The target is an SH3b domain-containing protein from Streptomyces termitum, and the sequence used may represent just one domain of it. The site spans strand residues P43, G52, T53, S54 and V56, the helical residue D68, and loops bearing W46, Y51, C55, V71, T73, S75 to Y78, and R82.

Target sequence: MAVKYYPVAPGYRLNVRSGPGTHYPVVRVLAEGATVPVHCQKPGEWVTGPYGTSCVWDSIGAGQYVSDSYVRTGSDGYVAPRCA

Starting binder, a 124-residue nanobody: QVQLVESGGSLVQPGGSLRLSCAASGRTLSDYIVGWFRQAPGKEREFVAAILWDGGVTNYADSAKGRFTLSRDNTKNTVYLQMNSLKPDDTAVYYCAATQSVRAGPRPERYDYWGQGTQVTVSS

Predicted complex (target, then binder):
Amino acid sequence: MAVKYYPVAPGYRLNVRSGPGTHYPVVRVLAEGATVPVHCQKPGEWVTGPYGTSCVWDSIGAGQYVSDSYVRTGSDGYVAPRCA
Amino acid sequence: QVQLVESGGSLVQPGGSLRLSCAASGRTLSDYIVGWFRQAPGKEREFVAAILWDGGVTNYADSAKGRFTLSRDNTKNTVYLQMNSLKPDDTAVYYCAATQSVRAGPRPERYDYWGQGTQVTVSS
Repeated sequence: MAVKYYPVAPGYRLNVRSGPGTHYPVVRVLAEGATVPVHCQKPGEWVTGPYGTSCVWDSIGAGQYVSDSYVRTGSDGYVAPRCA
Repeated sequence: QVQLVESGGSLVQPGGSLRLSCAASGRTLSDYIVGWFRQAPGKEREFVAAILWDGGVTNYADSAKGRFTLSRDNTKNTVYLQMNSLKPDDTAVYYCAATQSVRAGPRPERYDYWGQGTQVTVSS
């Protein structure tokens, strides 16, 4: 299926990490108004963001992860396959 | 539908330990969060700890950190809450809850399935 794109929460710049947690290096920063492709989702560090408190992280590219709690998917559940 | 049954609640002395169990039936929990909440008389239901079943990743309330450990057993479809160094303030009915809302975190209104509770009493 085609990868769906979702907006980052309005008003936020968002760190993209090399792994599913805030202890992984930031590899880039998404500007306000960014949208991201959610390729797969996997568990990682628990993070509180504008959409809730979650340990789900979204893979948006090779070695690129954002906390699901900052992504406006329109759902409180999984919206993509689990990462392998 | 998911059915949850708590067990292991008891009367213990301060400093004691208990292990609570939450046995689930009806569905696999692979995309569920299972949480423990507690409610003392006259108080609101308070978050204790939660685990994302897939991956076994846990989150604890500040009051539980360092004293309580949450784990799961896939073969028994059961979550365990190991409670150490118990204090009178830990006295409450402990409830197990489950939801597919993986963003639910500590918010009890986001949990869809609830057990009936098990009483824990810490008294000298």

Numbering runs sequentially along each chain rather than following an antibody scheme. All structures and changes in binding were computed, not measured.

In the starting model, the binder's CDR2 lay against target P43, W46, C55 and R82, while I33 of CDR1 also met W46. In CDR3, V102 rested on target V56, G77 and Y78, and R103 reached target D68. Each variant was made from, and compared with, the best design so far, called the reference. Changes always refer to binder residues.

## Variant 1: T58→H and S101→E

This pair was computed to be unfavorable. Position 58 in CDR2 kept its backbone hydrogen bond to target W46. In CDR3, S101 had only grazed target D76, and glutamate now pressed against it. Repulsion between the two carboxylates was the likelier cost.

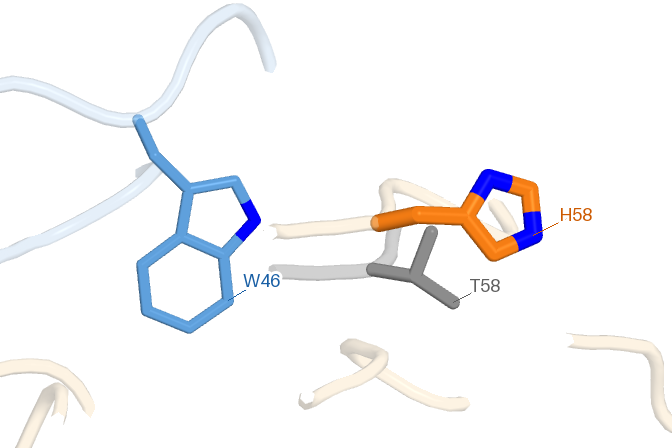
T58→H is shown beside target W46, with the old side chain in gray, the new one in orange and target residues in blue. Only one of the repeated predictions is pictured each time, with dashes for its possible hydrogen bonds; the text goes by what most predictions agree on, which may be fewer bonds.

## Variant 2: S30→F and G55→E

The calculation disfavored these changes. S30 in CDR1 had brushed target R82, whereas phenylalanine found no lasting partner. Glutamate at 55 in CDR2 made fuller contact with target P43 than glycine had, but the binder's V57 left target C55. Replacing a flexible glycine may have shifted the loop.

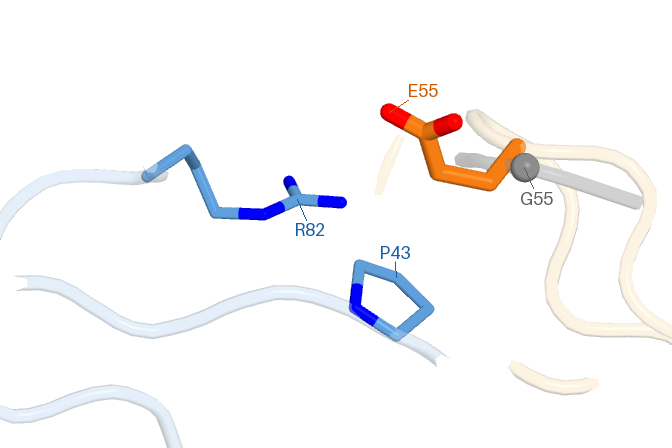
G55→E is shown with target P43 and R82.

## Variant 3: T58→F and R103→Q

Together these were predicted to be very harmful, and no reliable binding arrangement emerged. T58 had bonded to target W46 through its backbone. R103 had formed a salt bridge with target D68 and hydrogen bonds to T73 and the backbone of D68, V71 and S75. Shorter, neutral glutamine probably could not sustain that network, although phenylalanine may have contributed.

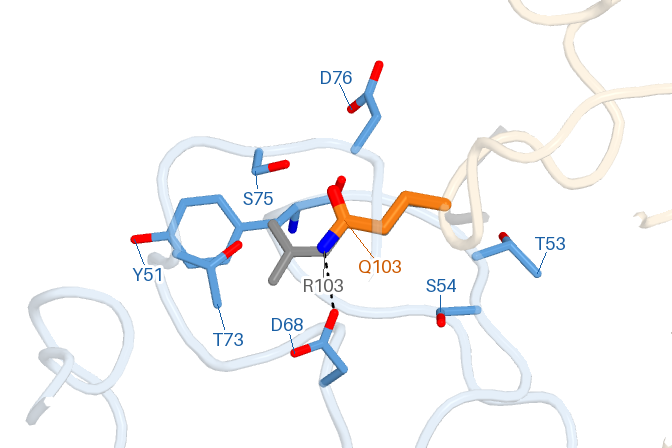
R103→Q is shown among target Y51, D68, T73 and S75.

## Variant 4: L52→I and R103→E

The calculation strongly disfavored this variant and could not place it with confidence. L52 in CDR2 had lain against target P43 and C55, and isoleucine kept its hydrophobic character. The charge reversal at 103 was the stronger suspect, since it put an acid where arginine had paired with target D68.

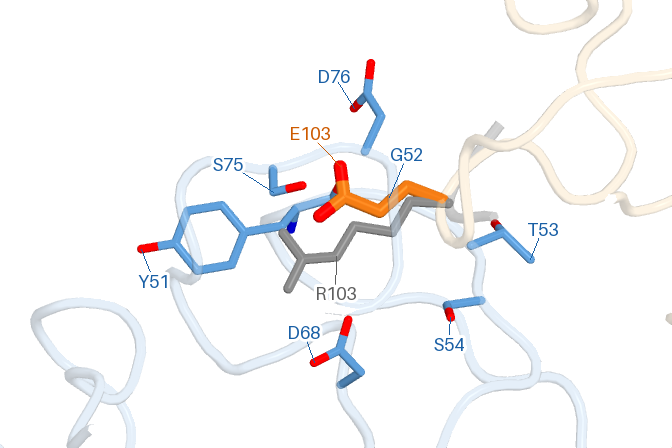
R103→E is shown near target Y51, D68 and D76.

## Variant 5: V57→T and V102→E

These changes were computed to be highly unfavorable, leaving no trustworthy model of the complex. V57 had touched target C55, and V102 had covered target V56, G77 and Y78. Both nonpolar contacts were handed to polar side chains. Glutamate seemed especially ill suited to a hydrophobic patch next to target D76.

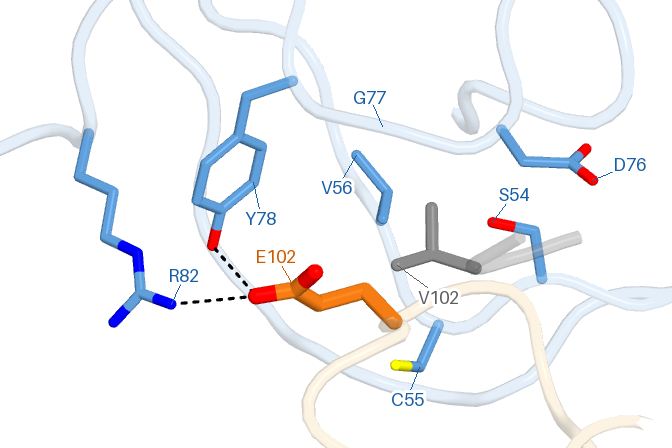
V102→E is shown with target V56, D76, G77 and Y78.

## Variant 6: I33→V and V102→I

This combination was predicted to be helpful. Valine at 33 only skimmed target W46, where isoleucine had made firm contact. I102 kept the same partners as valine, including backbone-mediated hydrogen bonds to target S54 and D76, and its extra carbon may have filled the patch better. Elsewhere, the binder's R110 traded a salt bridge with target D76 for a hydrogen bond to the target Y51 backbone, while L52 and R103 lost packing against target P43 and D76, respectively. The contacts did not clearly explain the gain. Both changes entered the reference.

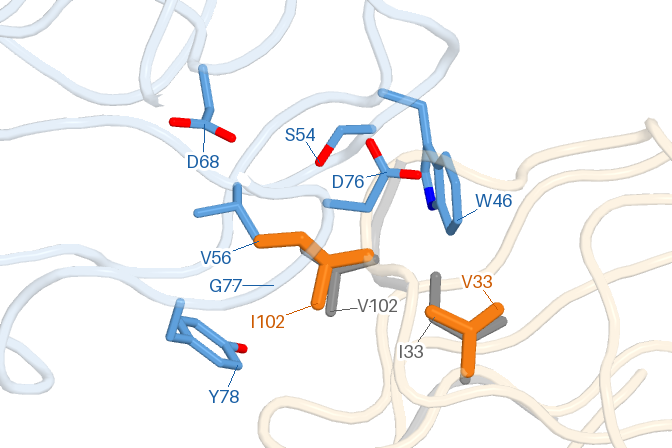
V102→I and I33→V are shown with target W46, V56, G77 and Y78.

## Variant 7: L52→R and R110→Y

A strongly unfavorable result was computed for this pair, with no dependable binding mode. Arginine brought charge to the nonpolar contact that L52 had made with target C55. Tyrosine replaced the CDR3 arginine that had bonded to the target Y51 backbone. Either could have been responsible.

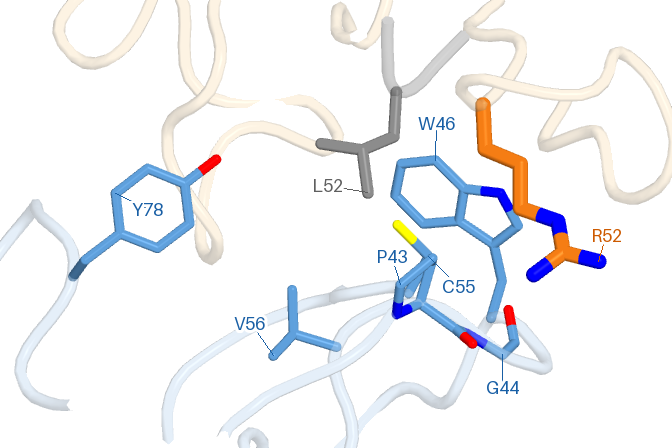
L52→R is shown with target P43, W46, C55 and V56.

## Variant 8: D54→W and R103→N

The prediction was that these changes were very harmful. Tryptophan in CDR2 spread over target Q41, K42, P43, Y78 and R82, but gave up the aspartate's salt bridge with R82. N103 stayed near target Y51, G52 and T53 and no longer reached D68, V71, T73 or S75. The broader packing apparently could not offset the lost salt bridges and hydrogen bonds.

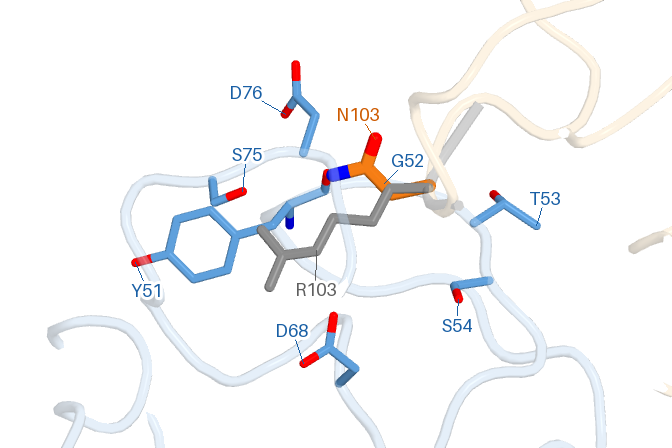
R103→N is shown with target Y51, G52, T53 and D68.

## Variant 9: R103→Y and R110→S

This variant was heavily disfavored by the calculation. Y103 touched a wide area of the target and hydrogen-bonded to D68 and the S69 backbone, but lacked arginine's salt bridge and its bonds to V71, T73 and S75. S110 lost the link to target Y51, and the binder's G105 lost its backbone bond to target T53. Bulk seemed a poor substitute for positive charge at this acidic site.

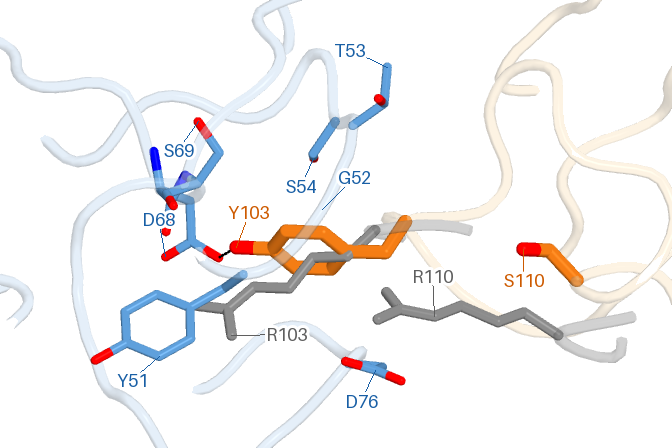
R103→Y and R110→S are shown with target Y51, D68, S69 and D76.

## Variant 10: V33→T and D54→E

The two changes were computed to be favorable. Threonine, like valine, stayed at the fringe of target W46. E54 kept the salt bridge with target R82, lay more fully against that residue and added a hydrogen bond to target Y78. Glutamate's longer reach was the more plausible source of the gain. Both changes were carried forward.

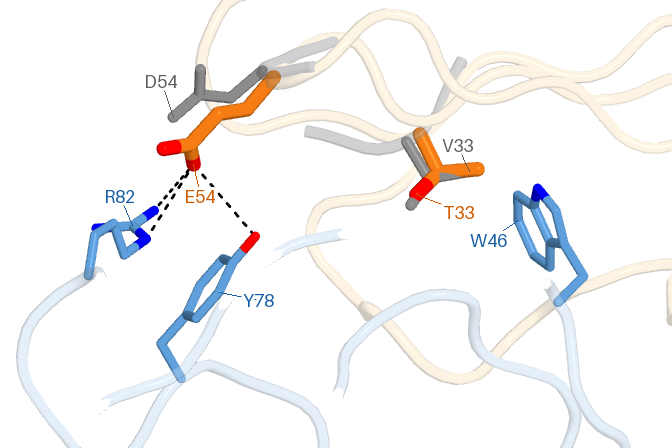
D54→E and V33→T are shown with target W46, Y78 and R82.

## Variant 11: E54→D and P106→D

Here the calculation disfavored the pair. D54 held the salt bridge with target R82 and the hydrogen bond to Y78, but lost the packing against R82. In CDR3, aspartate pulled back from target T53, on which proline had rested. The binder's V57 also lost a backbone hydrogen bond to target W46. Looser packing or a less rigid CDR3 could explain the result.

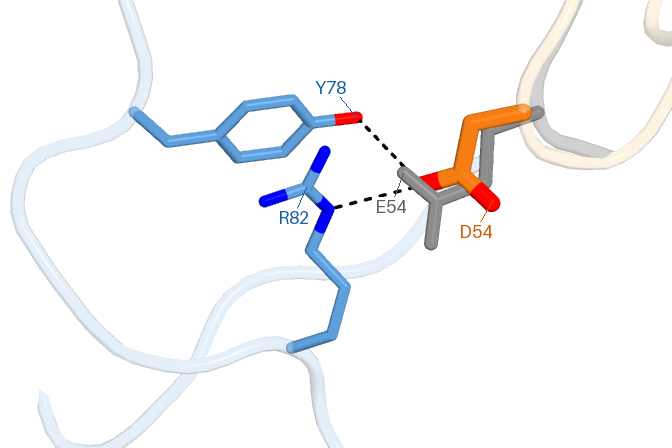
E54→D is shown with target Y78 and R82.

## Variant 12: L52→F and N59→F

These CDR2 changes were favored by the calculation. F52 covered target P43 and C55, as leucine did in the reference, and extended to V56. F59 kept the contact with target W46 and added T53. The binder's W53 also settled against target Y78. The rings probably covered more of this largely nonpolar surface, and both joined the reference.

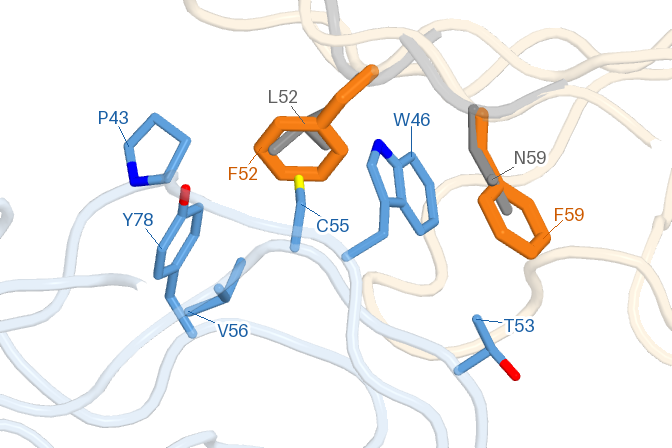
L52→F and N59→F are shown with target P43, W46, T53, C55 and V56.

## Variant 13: T33→K and R110→S

This pairing was predicted to be very harmful. Lysine reached target W46 more fully than threonine, and the binder's D31 gained a salt bridge with target R82. However, S110 let go of target Y51. The binder's W53, V57 and F59 also lost interactions with target Y78, W46 and T53, respectively. Lysine may have crowded CDR2, or losing R110 may have unsettled the fit.

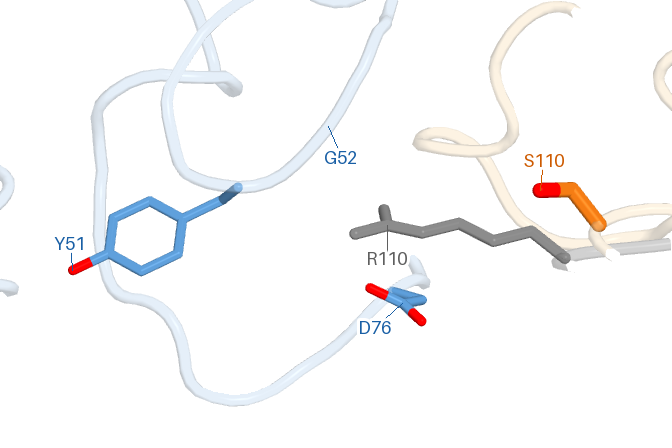
R110→S is shown with target Y51, G52 and D76.

## Variant 14: F59→N and I102→V

Restoring these two starting residues was computed to be unfavorable. N59 kept target W46 but lost T53, and V102 had the same partners as isoleucine. Hydrogen bonds from the binder's V57 to target W46 and from R103 to target S75 disappeared. This suggested that at least one of the larger hydrophobic side chains helped seat the loops.

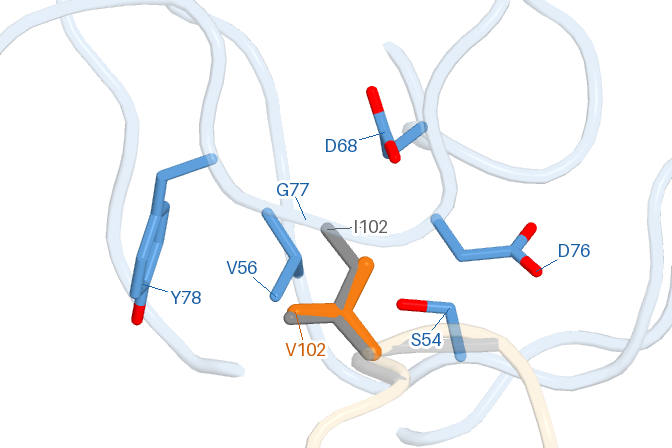
I102→V is shown with target S54, V56, D76 and G77.

## Variant 15: E54→Q and I102→Y

The calculation strongly disfavored these changes. Q54 hydrogen-bonded to target Y78 and R82, but had no charge to complement R82. Y102 kept isoleucine's contacts and spread onto target D76 and Y78, while the binder's S101 gained a bond to D76. Meanwhile, the binder's W53, R103 and R110 lost their links to target Y78, S75 and Y51, respectively. The ring may have been too large, displacing its neighbors.

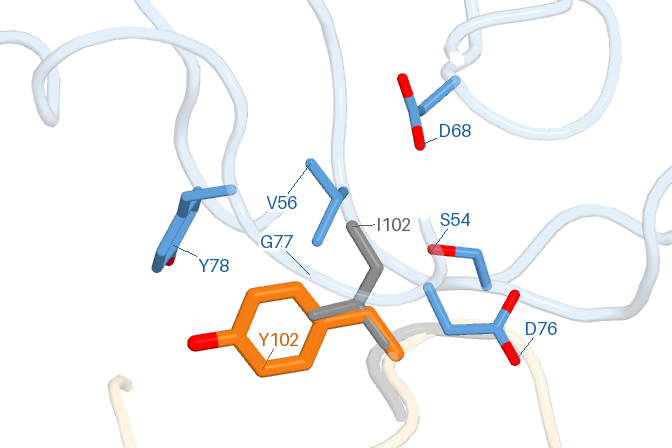
I102→Y is shown with target V56, D76, G77 and Y78.

## Variant 16: F59→L and R103→K

This pair was predicted to be harmless, performing about as well as the reference, which was retained. Leucine kept target W46 but not T53. Lysine preserved the salt bridge with target D68, the contact with Y51 and the hydrogen bonds to T53, T73 and S75, losing those to the D68 and V71 backbone. A long, positive side chain thus seemed to matter more than arginine's full set of bonds.

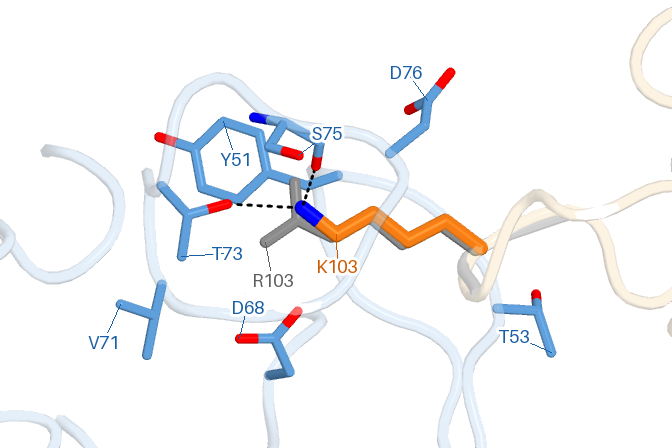
R103→K is shown with target Y51, D68, V71, T73 and S75.

## Variant 17: R103→A and A104→L

These adjacent CDR3 changes were computed to be highly unfavorable, and the binder's placement became uncertain. Alanine removed the side chain that had tied the loop to target D68 and T73, which was probably the main loss. A104 had only grazed target T53, and what leucine did there could not be judged.

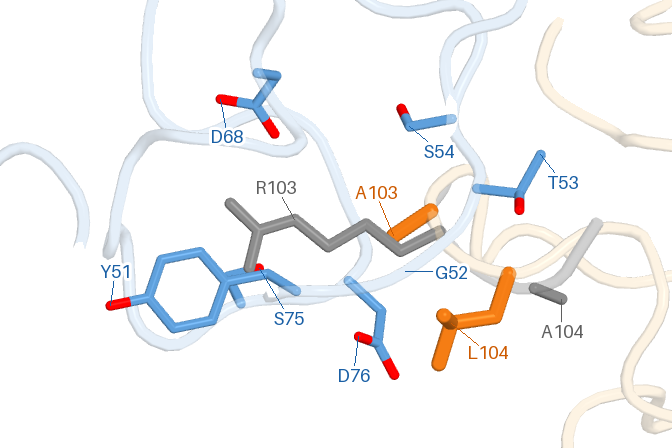
R103→A and A104→L are shown with target Y51, T53 and D68.

## Variant 18: E54→P and R103→S

The predicted effect was again very harmful, with no credible arrangement of the complex. Proline could not reproduce glutamate's hydrogen bond to target Y78 and may have strained CDR2. Serine offered neither the length nor the charge to pair with target D68.

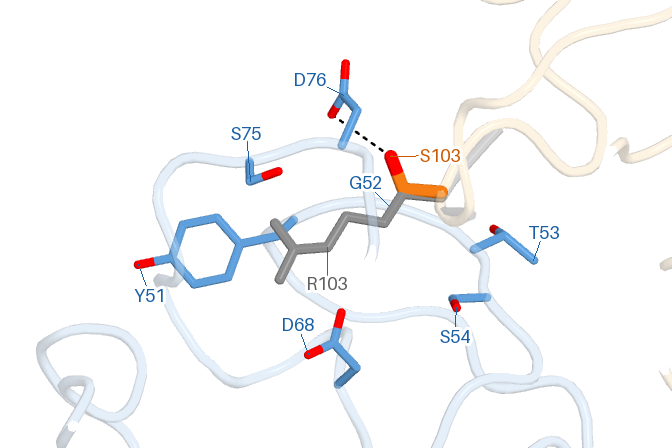
R103→S is shown with target Y51, D68 and S75.

## Variant 19: G105→Q and R110→S

This variant was strongly disfavored by the calculation. Glycine had lightly touched target W46 and T53, and glutamine made similarly faint contact with G52 and T53. S110 lost the bond to target Y51, and the binder's R103 backbone and P106 both came away from target T53. A side chain at 105 may have distorted the CDR3 turn, although the loss of R110 could also have been responsible.

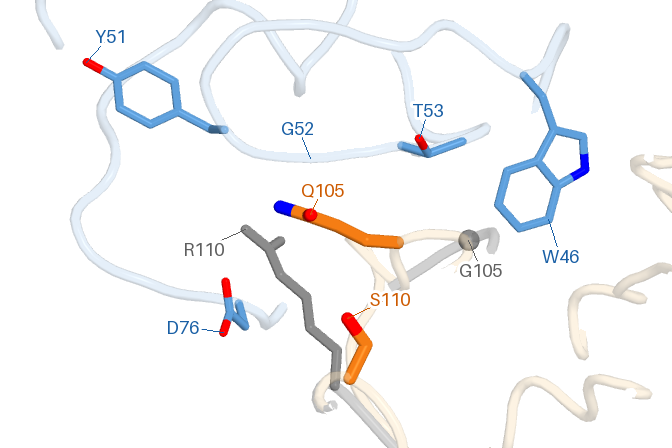
G105→Q and R110→S are shown with target W46, Y51, G52 and T53.

## The resulting design

Variant 12 was the best overall, carrying I33→T, L52→F, D54→E, N59→F and V102→I relative to the start. It was computed to be far more favorable than the starting binder, and its interface was modelled with confidence.

Final sequence: QVQLVESGGSLVQPGGSLRLSCAASGRTLSDYTVGWFRQAPGKEREFVAAIFWEGGVTFYADSAKGRFTLSRDNTKNTVYLQMNSLKPDDTAVYYCAATQSIRAGPRPERYDYWGQGTQVTVSS

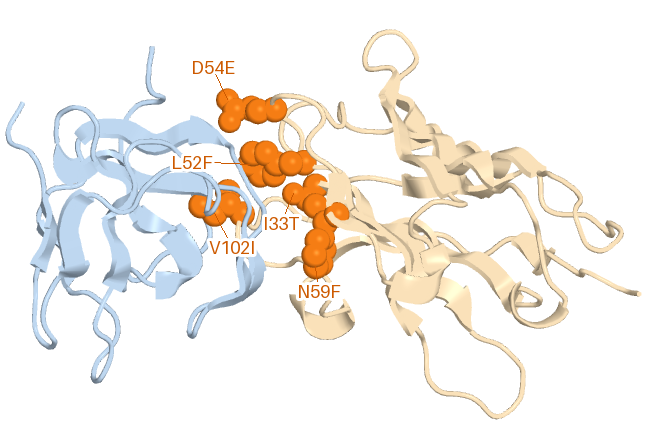
The whole final complex is shown with the target in pale blue, the binder in pale orange and the side chains that differ from the start as orange spheres.

## What the target wanted

Because changes came in pairs, each preference is an inference. The clearest was for a long, positive side chain at binder position 103, facing target D68 and T73. The predictions favored arginine or lysine there, and strongly disfavored every variant with a neutral or acidic replacement. They also favored keeping R110 near the target Y51 backbone, since every variant without it fared far worse.

At binder position 102, the predictions favored a medium-sized aliphatic residue, most likely isoleucine, against target V56 and G77. In CDR2 they favored phenylalanine at 52 over target P43, C55 and V56, phenylalanine or perhaps leucine at 59 against target W46, and glutamate at 54 beside target Y78 and R82. Backbone hydrogen bonds from binder positions 57, 58, 102 and 103 completed the modelled interface.

The predictions argued for avoiding acids at binder positions 101 to 103, near target D68 and D76, along with tyrosine at 102 and positive charge at 33 or 52. More tentatively, they favored leaving the binder's G55, G105 and P106 in place. Added contact area did not appear to compensate for losing the charge pairing with target D68.